Mutating a nanobody against a short-chain dehydrogenase/reductase

The target was a short-chain dehydrogenase/reductase from a bacterium of the Terrabacteria group, and the sequence used may be just one domain of the enzyme.

Target sequence: MTKTILITGTSSGLGKGTARLFAHEGWNVVATMRRPEEERDLVQLPNVLVTRLDVQDRVSIVSAIEAAIARFERIDAVFKVVRRQ

Starting nanobody: QVQLVESGGGLVQAGGSLRLSCAASESLRRFVAMGWFRQAPGPEREFVATIDIYGGYTYYRNSVKGRFTISRDNAKNTVYLQMNNMKPEDTAVYYCAANLNGLTDEESEYAYWGQGTQVTVSS

Here is the predicted structure of the unmutated complex.
Amino acid sequence: MTKTILITGTSSGLGKGTARLFAHEGWNVVATMRRPEEERDLVQLPNVLVTRLDVQDRVSIVSAIEAAIARFERIDAVFKVVRRQ
Amino acid sequence: QVQLVESGGGLVQAGGSLRLSCAASESLRRFVAMGWFRQAPGPEREFVATIDIYGGYTYYRNSVKGRFTISRDNAKNTVYLQMNNMKPEDTAVYYCAANLNGLTDEESEYAYWGQGTQVTVSS
Repeated sequence: MTKTILITGTSSGLGKGTARLFAHEGWNVVATMRRPEEERDLVQLPNVLVTRLDVQDRVSIVSAIEAAIARFERIDAVFKVVRRQ
Repeated sequence: QVQLVESGGGLVQAGGSLRLSCAASESLRRFVAMGWFRQAPGPEREFVATIDIYGGYTYYRNSVKGRFTISRDNAKNTVYLQMNNMKPEDTAVYYCAANLNGLTDEESEYAYWGQGTQVTVSS
């Protein structure tokens, strides 16, 4: 079965690049961000689910996981983008 | 064979209110996002509102913020658009749409569409 990765902070930078890389390598990708309505590129990829996840909002975390399971049936890896400094 | 059926359209006076319904033939949880688009007399269909089925997060076209509210009732497999303080420029055919891939205002990302319901605001 195709593996699924959930990635936080995918609206720009490292997170967005990681999402593209995994999608290119044949993974299903759950690309999460605070404001999914602003994402224009990742939403066009067929194996990418763009959904809201705000680490300060527990409901959004649960909802993102539920959407991931509903769409791809599994989550095999989580990549957490952590702010540095 | 997903079917989306809009209802609740009609004629309303400026300043009035109208509530649109979109009944889905399947559980709303099959979709990630549902939304409303509208087409006035003219060439382009425009985004109105969208809702994230799982989290309930909403996003609106700027010109309807504060006047329109999108909501969902998972038990009834229905999405609503409450339209208050309506204006003549809200006159359009309103379409319900559903998206499997995420919450967006991009018309081309919505895979399933209803037939549309006419809303007319008289001045």

The site ran across the target's strand V48 to R52, the neighbouring loops and helical turns from R34 to L45, and a helix spanning S63 to R71. Residues are numbered sequentially along each chain, without an antibody numbering scheme. All structures and binding effects described here were predicted by computer, not measured in a laboratory. Each round mutated the running best, initially the starting nanobody, and was judged against it.

1. The mutation V32->H, in the nanobody's CDR1, was predicted to be helpful. Valine had simply rested against the target's L49. Histidine kept that contact, reached T51, and hydrogen-bonded to both T51 and the backbone of V50. A ring with polar nitrogens probably suited a strand offering both greasy surface and hydrogen-bonding partners. This design became the running best.

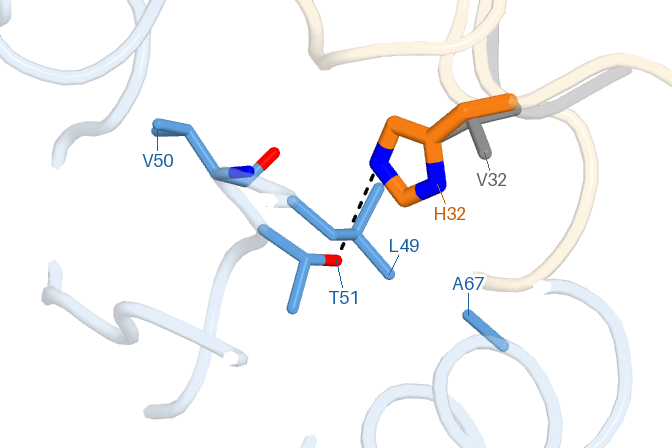
V32->H beside target residues L49, V50, T51 and A67, with the old side chain gray, the new one orange and the target's residues blue. These views use one predicted model apiece and draw its polar contacts as dashes; some don't hold up in repeat predictions, and the text doesn't count them.

2. G55->N and Y59->D, both in CDR2, together came out far behind in the prediction. G55 had only grazed the target's S63, while Y59 had lain against its E37. The variant could not be placed reliably on the target. An aspartate near E37 might have been repelled, but either mutation could have been responsible.

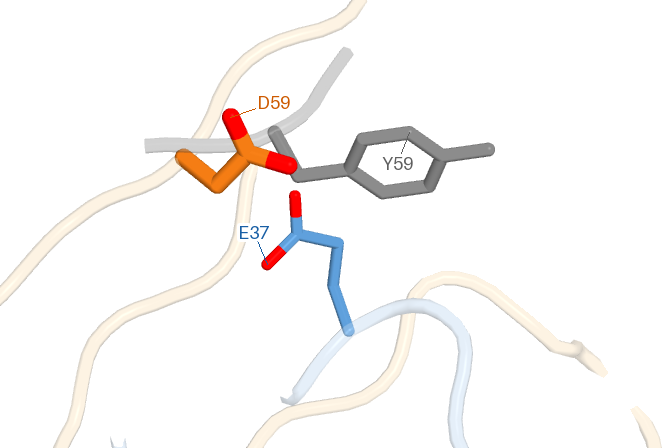
Y59->D, shown with the target's E37.

3. Y54->F in CDR2 and L100->R in CDR3 were jointly expected to enhance affinity greatly. F54 kept tyrosine's backbone hydrogen bond to the target's S63 and its packing against E66, A67 and A70, so the hydroxyl seemed dispensable. L100 had merely brushed the target's L49 and R71, whereas R100 lay against R71 and made a backbone hydrogen bond with it. Arginines can stack despite their like charges, which may have applied here. The credit could not be divided, and both mutations were carried forward.

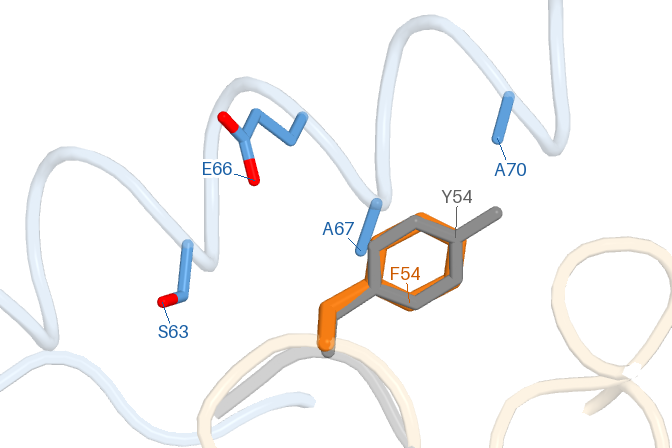
Y54->F against the target's S63, E66, A67 and A70.

4. With R100->D and N101->I in CDR3, the predicted effect was strongly negative. R100 had engaged the target's R71, and the backbone of N101 had been hydrogen-bonded to that of the target's V50. No trustworthy complex emerged afterwards. Offering R71 an opposite charge was not enough in this pairing, though the harm could have come from either position.

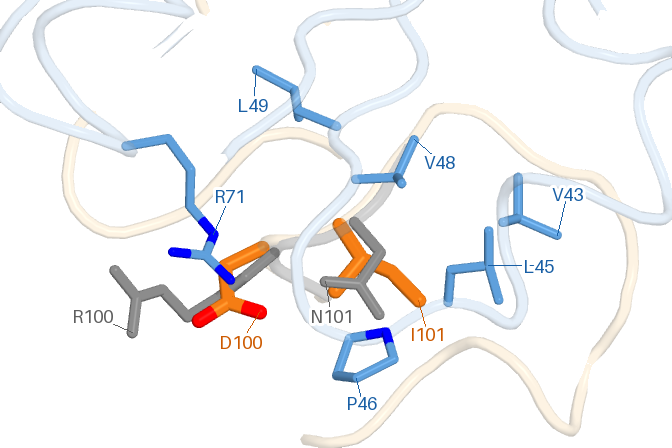
R100->D and N101->I near the target's V43, L45, V48, L49 and R71.

5. R100->P, in CDR3, was far inferior by the score. Proline retained the backbone hydrogen bond to the target's R71 but lost the packing against it. Although the like-charge pairing was gone, the design suffered, suggesting that arginine's long side chain was worth its electrostatic cost. Proline may also have constrained the loop.

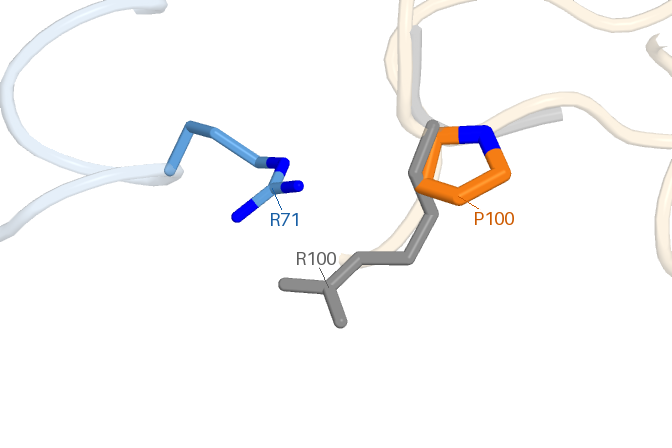
R100->P next to the target's R71.

6. H32->F in CDR1 was predicted to be very harmful. Phenylalanine still touched the target's L49, but it left T51 for the helix residues A67, A70 and R71. Its all-carbon ring could not reproduce histidine's hydrogen bonds to V50 and T51. Since valine had also trailed histidine, polar contact with the strand appeared to matter more here than hydrophobic bulk.

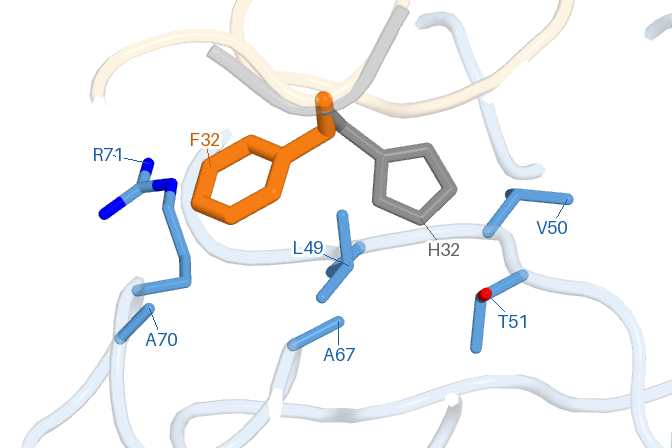
H32->F among the target's L49, V50, T51, A67, A70 and R71.

7. The CDR3 pair R100->W and L103->R was expected to reduce affinity sharply. The original residues had sat against the target's R71 and E37, respectively. In principle tryptophan can stack on an arginine and arginine can pair with a glutamate, but the model found no convincing arrangement for this variant. That left no contacts to explain the loss or assign it to one mutation.

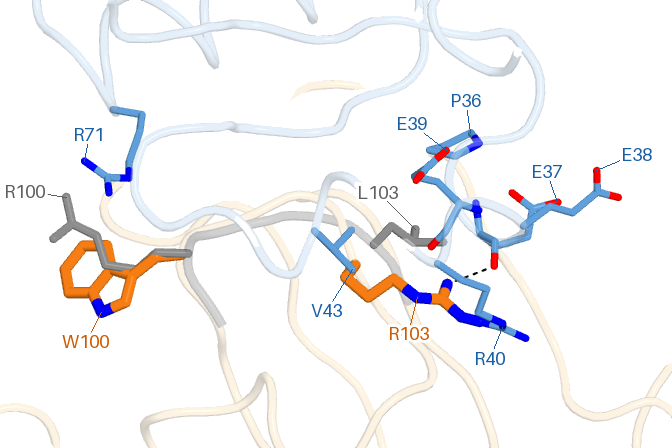
R100->W and L103->R, with target residues P36 to R40, V43 and R71.

8. N101->D, alone in CDR3, fell far behind in the prediction. N101 had bonded to the target's V50 backbone to backbone, something aspartate could also do, yet the variant's position on the target became uncertain. The side chain therefore seemed important too. Aspartate has nearly the same shape, but it adds a negative charge and lacks the amide's ability to donate hydrogen bonds.

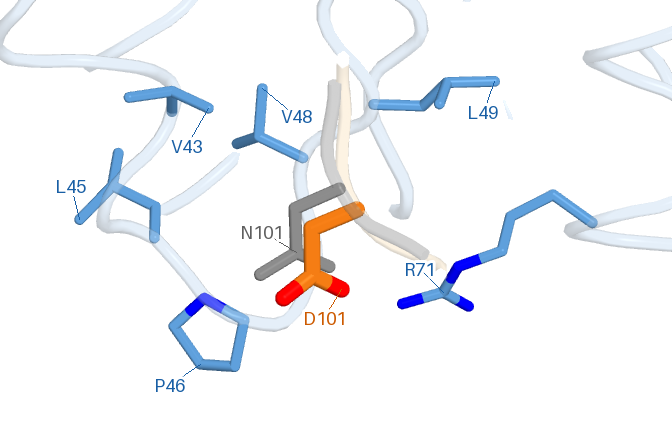
N101->D laid onto the earlier design's pose, near the target's V43, L45, V48, L49 and R71.

9. For G102->R in CDR3, the predicted effect was negative. Glycine had made only glancing contact with the target's V43, L49 and V50. Arginine pressed against V43 and V50 and hydrogen-bonded to the backbone of P36, E37 and E39, but came close to the positive R40. Meanwhile the nanobody's H32 lost its bond to V50, and its Y57 lost both the contact with P36 and the bond to E37. The large side chain apparently made new contacts at the expense of established ones.

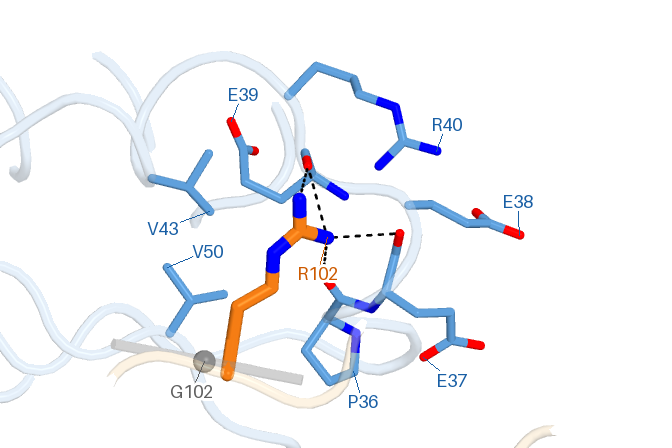
G102->R with the target's P36 to R40, V43 and V50.

10. F54->L in CDR2 was predicted to do considerable harm. Leucine stayed against the target's E66 and A67 but no longer reached A70, and the backbone hydrogen bond to S63 disappeared. Hydrophobicity alone seemed insufficient, as a flat aromatic ring had covered more of this helix face.

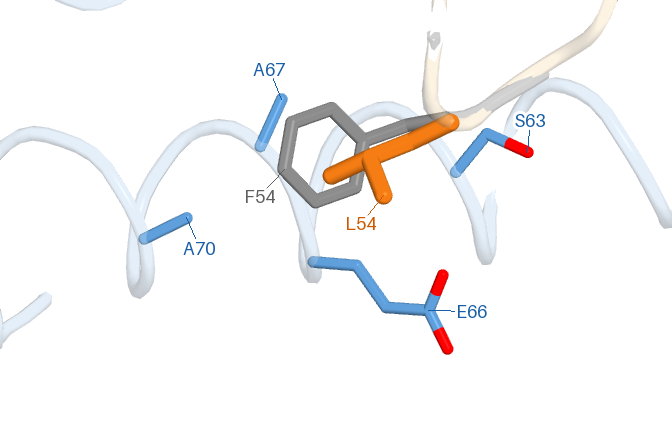
F54->L beside the target's S63, E66, A67 and A70.

11. Combining R100->S with N101->D in CDR3 gave a design that was much inferior by the score. With no dependable model of the complex, the fate of the old contacts with the target's R71 and V50 was unknown. N101->D had done the same by itself in round 8, so this showed only that serine did not rescue it.

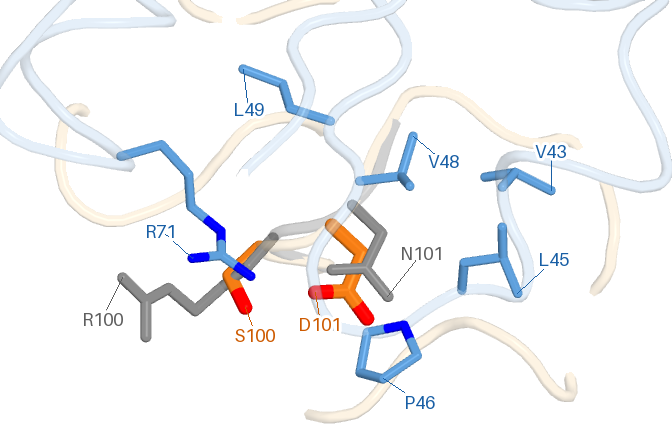
R100->S and N101->D superimposed on the earlier design's pose, near the target's V43, L45, V48, L49 and R71.

12. Y59->R in CDR2 was expected to reduce affinity. Like tyrosine, arginine lay against the target's E37, but it hydrogen-bonded to that residue's backbone without forming a salt bridge, and it approached the positive R40. The nanobody's Y57 gained a bond to R52 while losing its P36 contact and its bond to E37, and H32 lost its bond to V50. As in round 9, an arginine near R40 seemed to unsettle the interface.

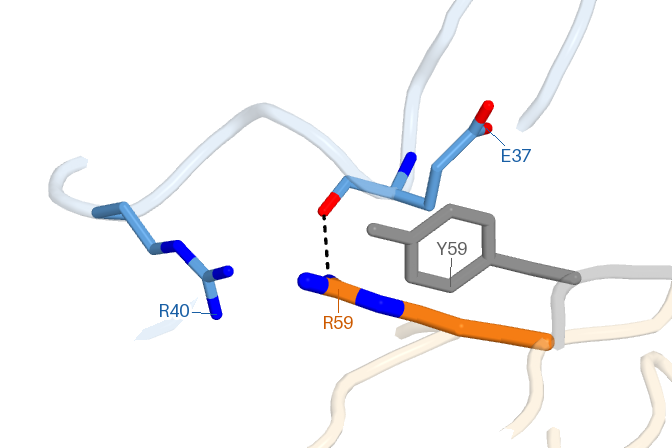
Y59->R near the target's E37 and R40.

13. E109->L in CDR3 came out ahead in the prediction. Leucine sat against the target's V43 and Q44 just as glutamate had, and an uncharged, greasy side chain was plausibly a better neighbour for valine. Elsewhere, the nanobody's N101 gained a hydrogen bond to the backbone of V43, and its E106 gained one to Q44. L109 joined the running best.

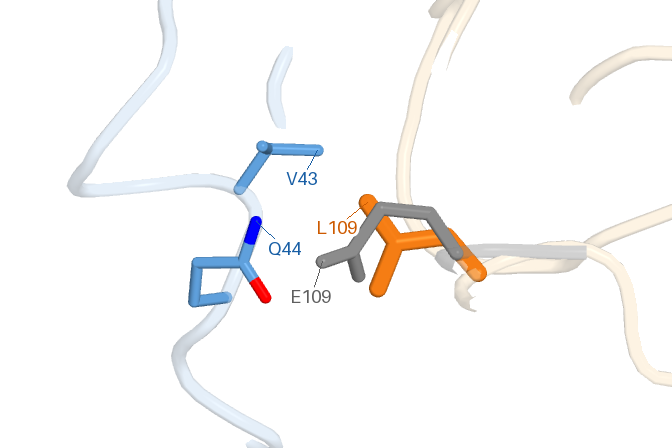
E109->L against the target's V43 and Q44.

14. F54->I in CDR2 was inferior by the score. Isoleucine touched the target's S63, E66 and A67 but, like leucine, gave up A70 and the backbone hydrogen bond to S63. A new salt bridge between the nanobody's R29 and the target's E66 did not make up the difference, again pointing to the value of a ring.

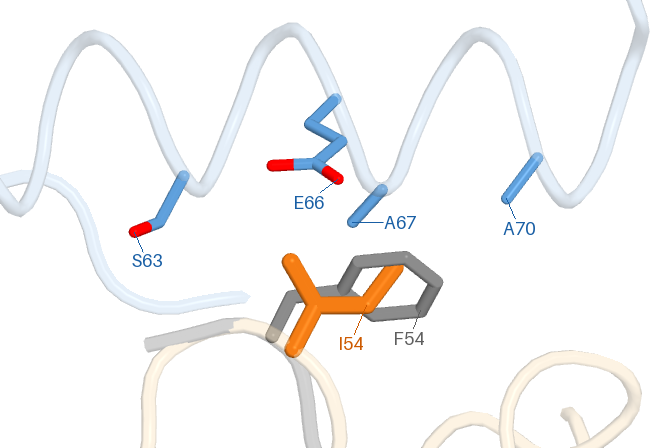
F54->I with the target's S63, E66, A67 and A70.

15. G55->A in CDR2 and L109->N in CDR3 were together predicted to be harmful. Alanine, like glycine, hardly met the target's S63. Asparagine traded leucine's packing against V43 and Q44 for a hydrogen bond to Q44. The nanobody's N101 gained a bond to R71, but F54 lost its bond to S63, Y57 left P36, and L103 left E37. The result fitted a hydrophobic preference at 109, although the alanine could also have been to blame.

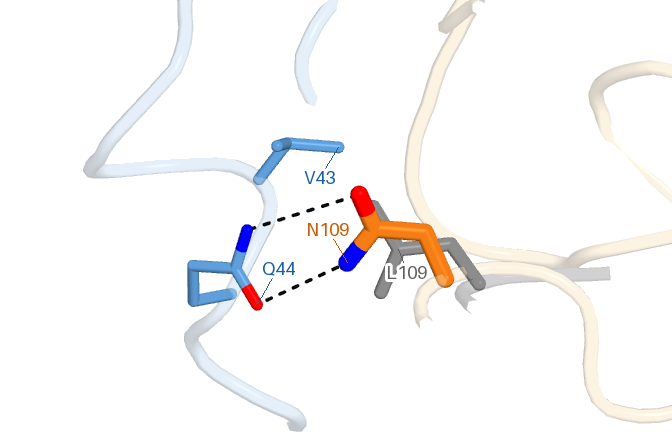
L109->N beside the target's V43 and Q44.

16. D105->Y in CDR3 had a negative predicted effect. Aspartate had formed a salt bridge with the target's R40. Tyrosine leaned on R40 and hydrogen-bonded to it, but these neutral contacts were apparently a poor substitute for paired charges.

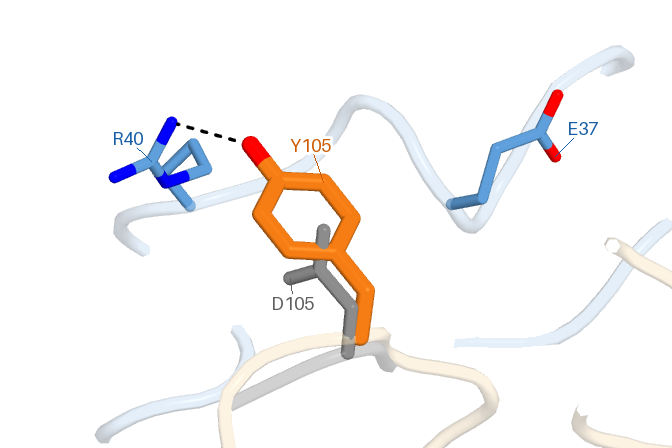
D105->Y near the target's E37 and R40.

17. D105->Q in CDR3 came out behind in the prediction. Glutamine only skimmed the target's E37 and R40, so the salt bridge was lost, and the nanobody's E106 also lost its bond to Q44. Both neutral replacements thus suggested that the negative charge mattered at 105.

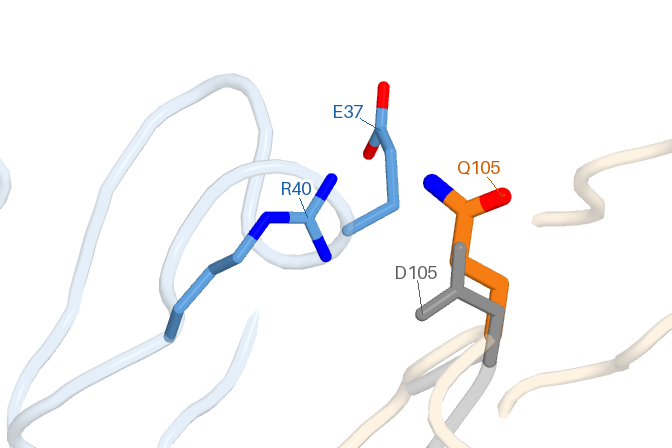
D105->Q, shown with the target's E37 and R40.

The best design overall came from round 13 and carried V32->H, Y54->F, L100->R and E109->L. It was far superior to the start by the score, and its interface was modelled with confidence.

Final nanobody: QVQLVESGGGLVQAGGSLRLSCAASESLRRFHAMGWFRQAPGPEREFVATIDIFGGYTYYRNSVKGRFTISRDNAKNTVYLQMNNMKPEDTAVYYCAANRNGLTDEESLYAYWGQGTQVTVSS

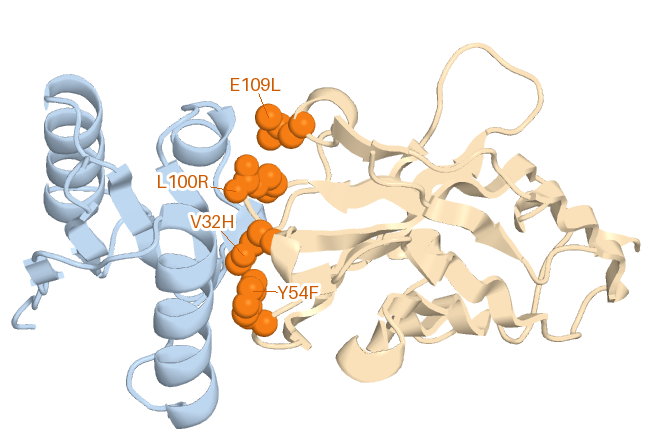
The whole final complex, with the target pale blue, the nanobody pale orange and the side chains that differ from the start as orange spheres.

Along the target's strand, the predictions favored a polar ring at nanobody position 32, where histidine covered L49 and hydrogen-bonded to T51, which the nanobody's D52 also bonded in the final model. They favored asparagine at 101, linked to the backbones of V43 and V50. On the helix they favored an aromatic ring at 54, spanning E66, A67 and A70, and arginine at 100 against R71, despite the like charge. On the site's other flank, they preferred a negative charge at 105 for R40 and hydrophobic leucine at 109 for V43 and Q44. The nanobody's E106 bonded to Q44, while its Y57, Y59 and L103 surrounded the target's E37.

The predictions argued against phenylalanine at 32, aliphatic side chains at 54, proline at 100, aspartate at 101 and neutral residues at 105. They also disfavored arginine at 59 or 102, where it approached the target's R40 and new hydrogen bonds came at the cost of existing ones.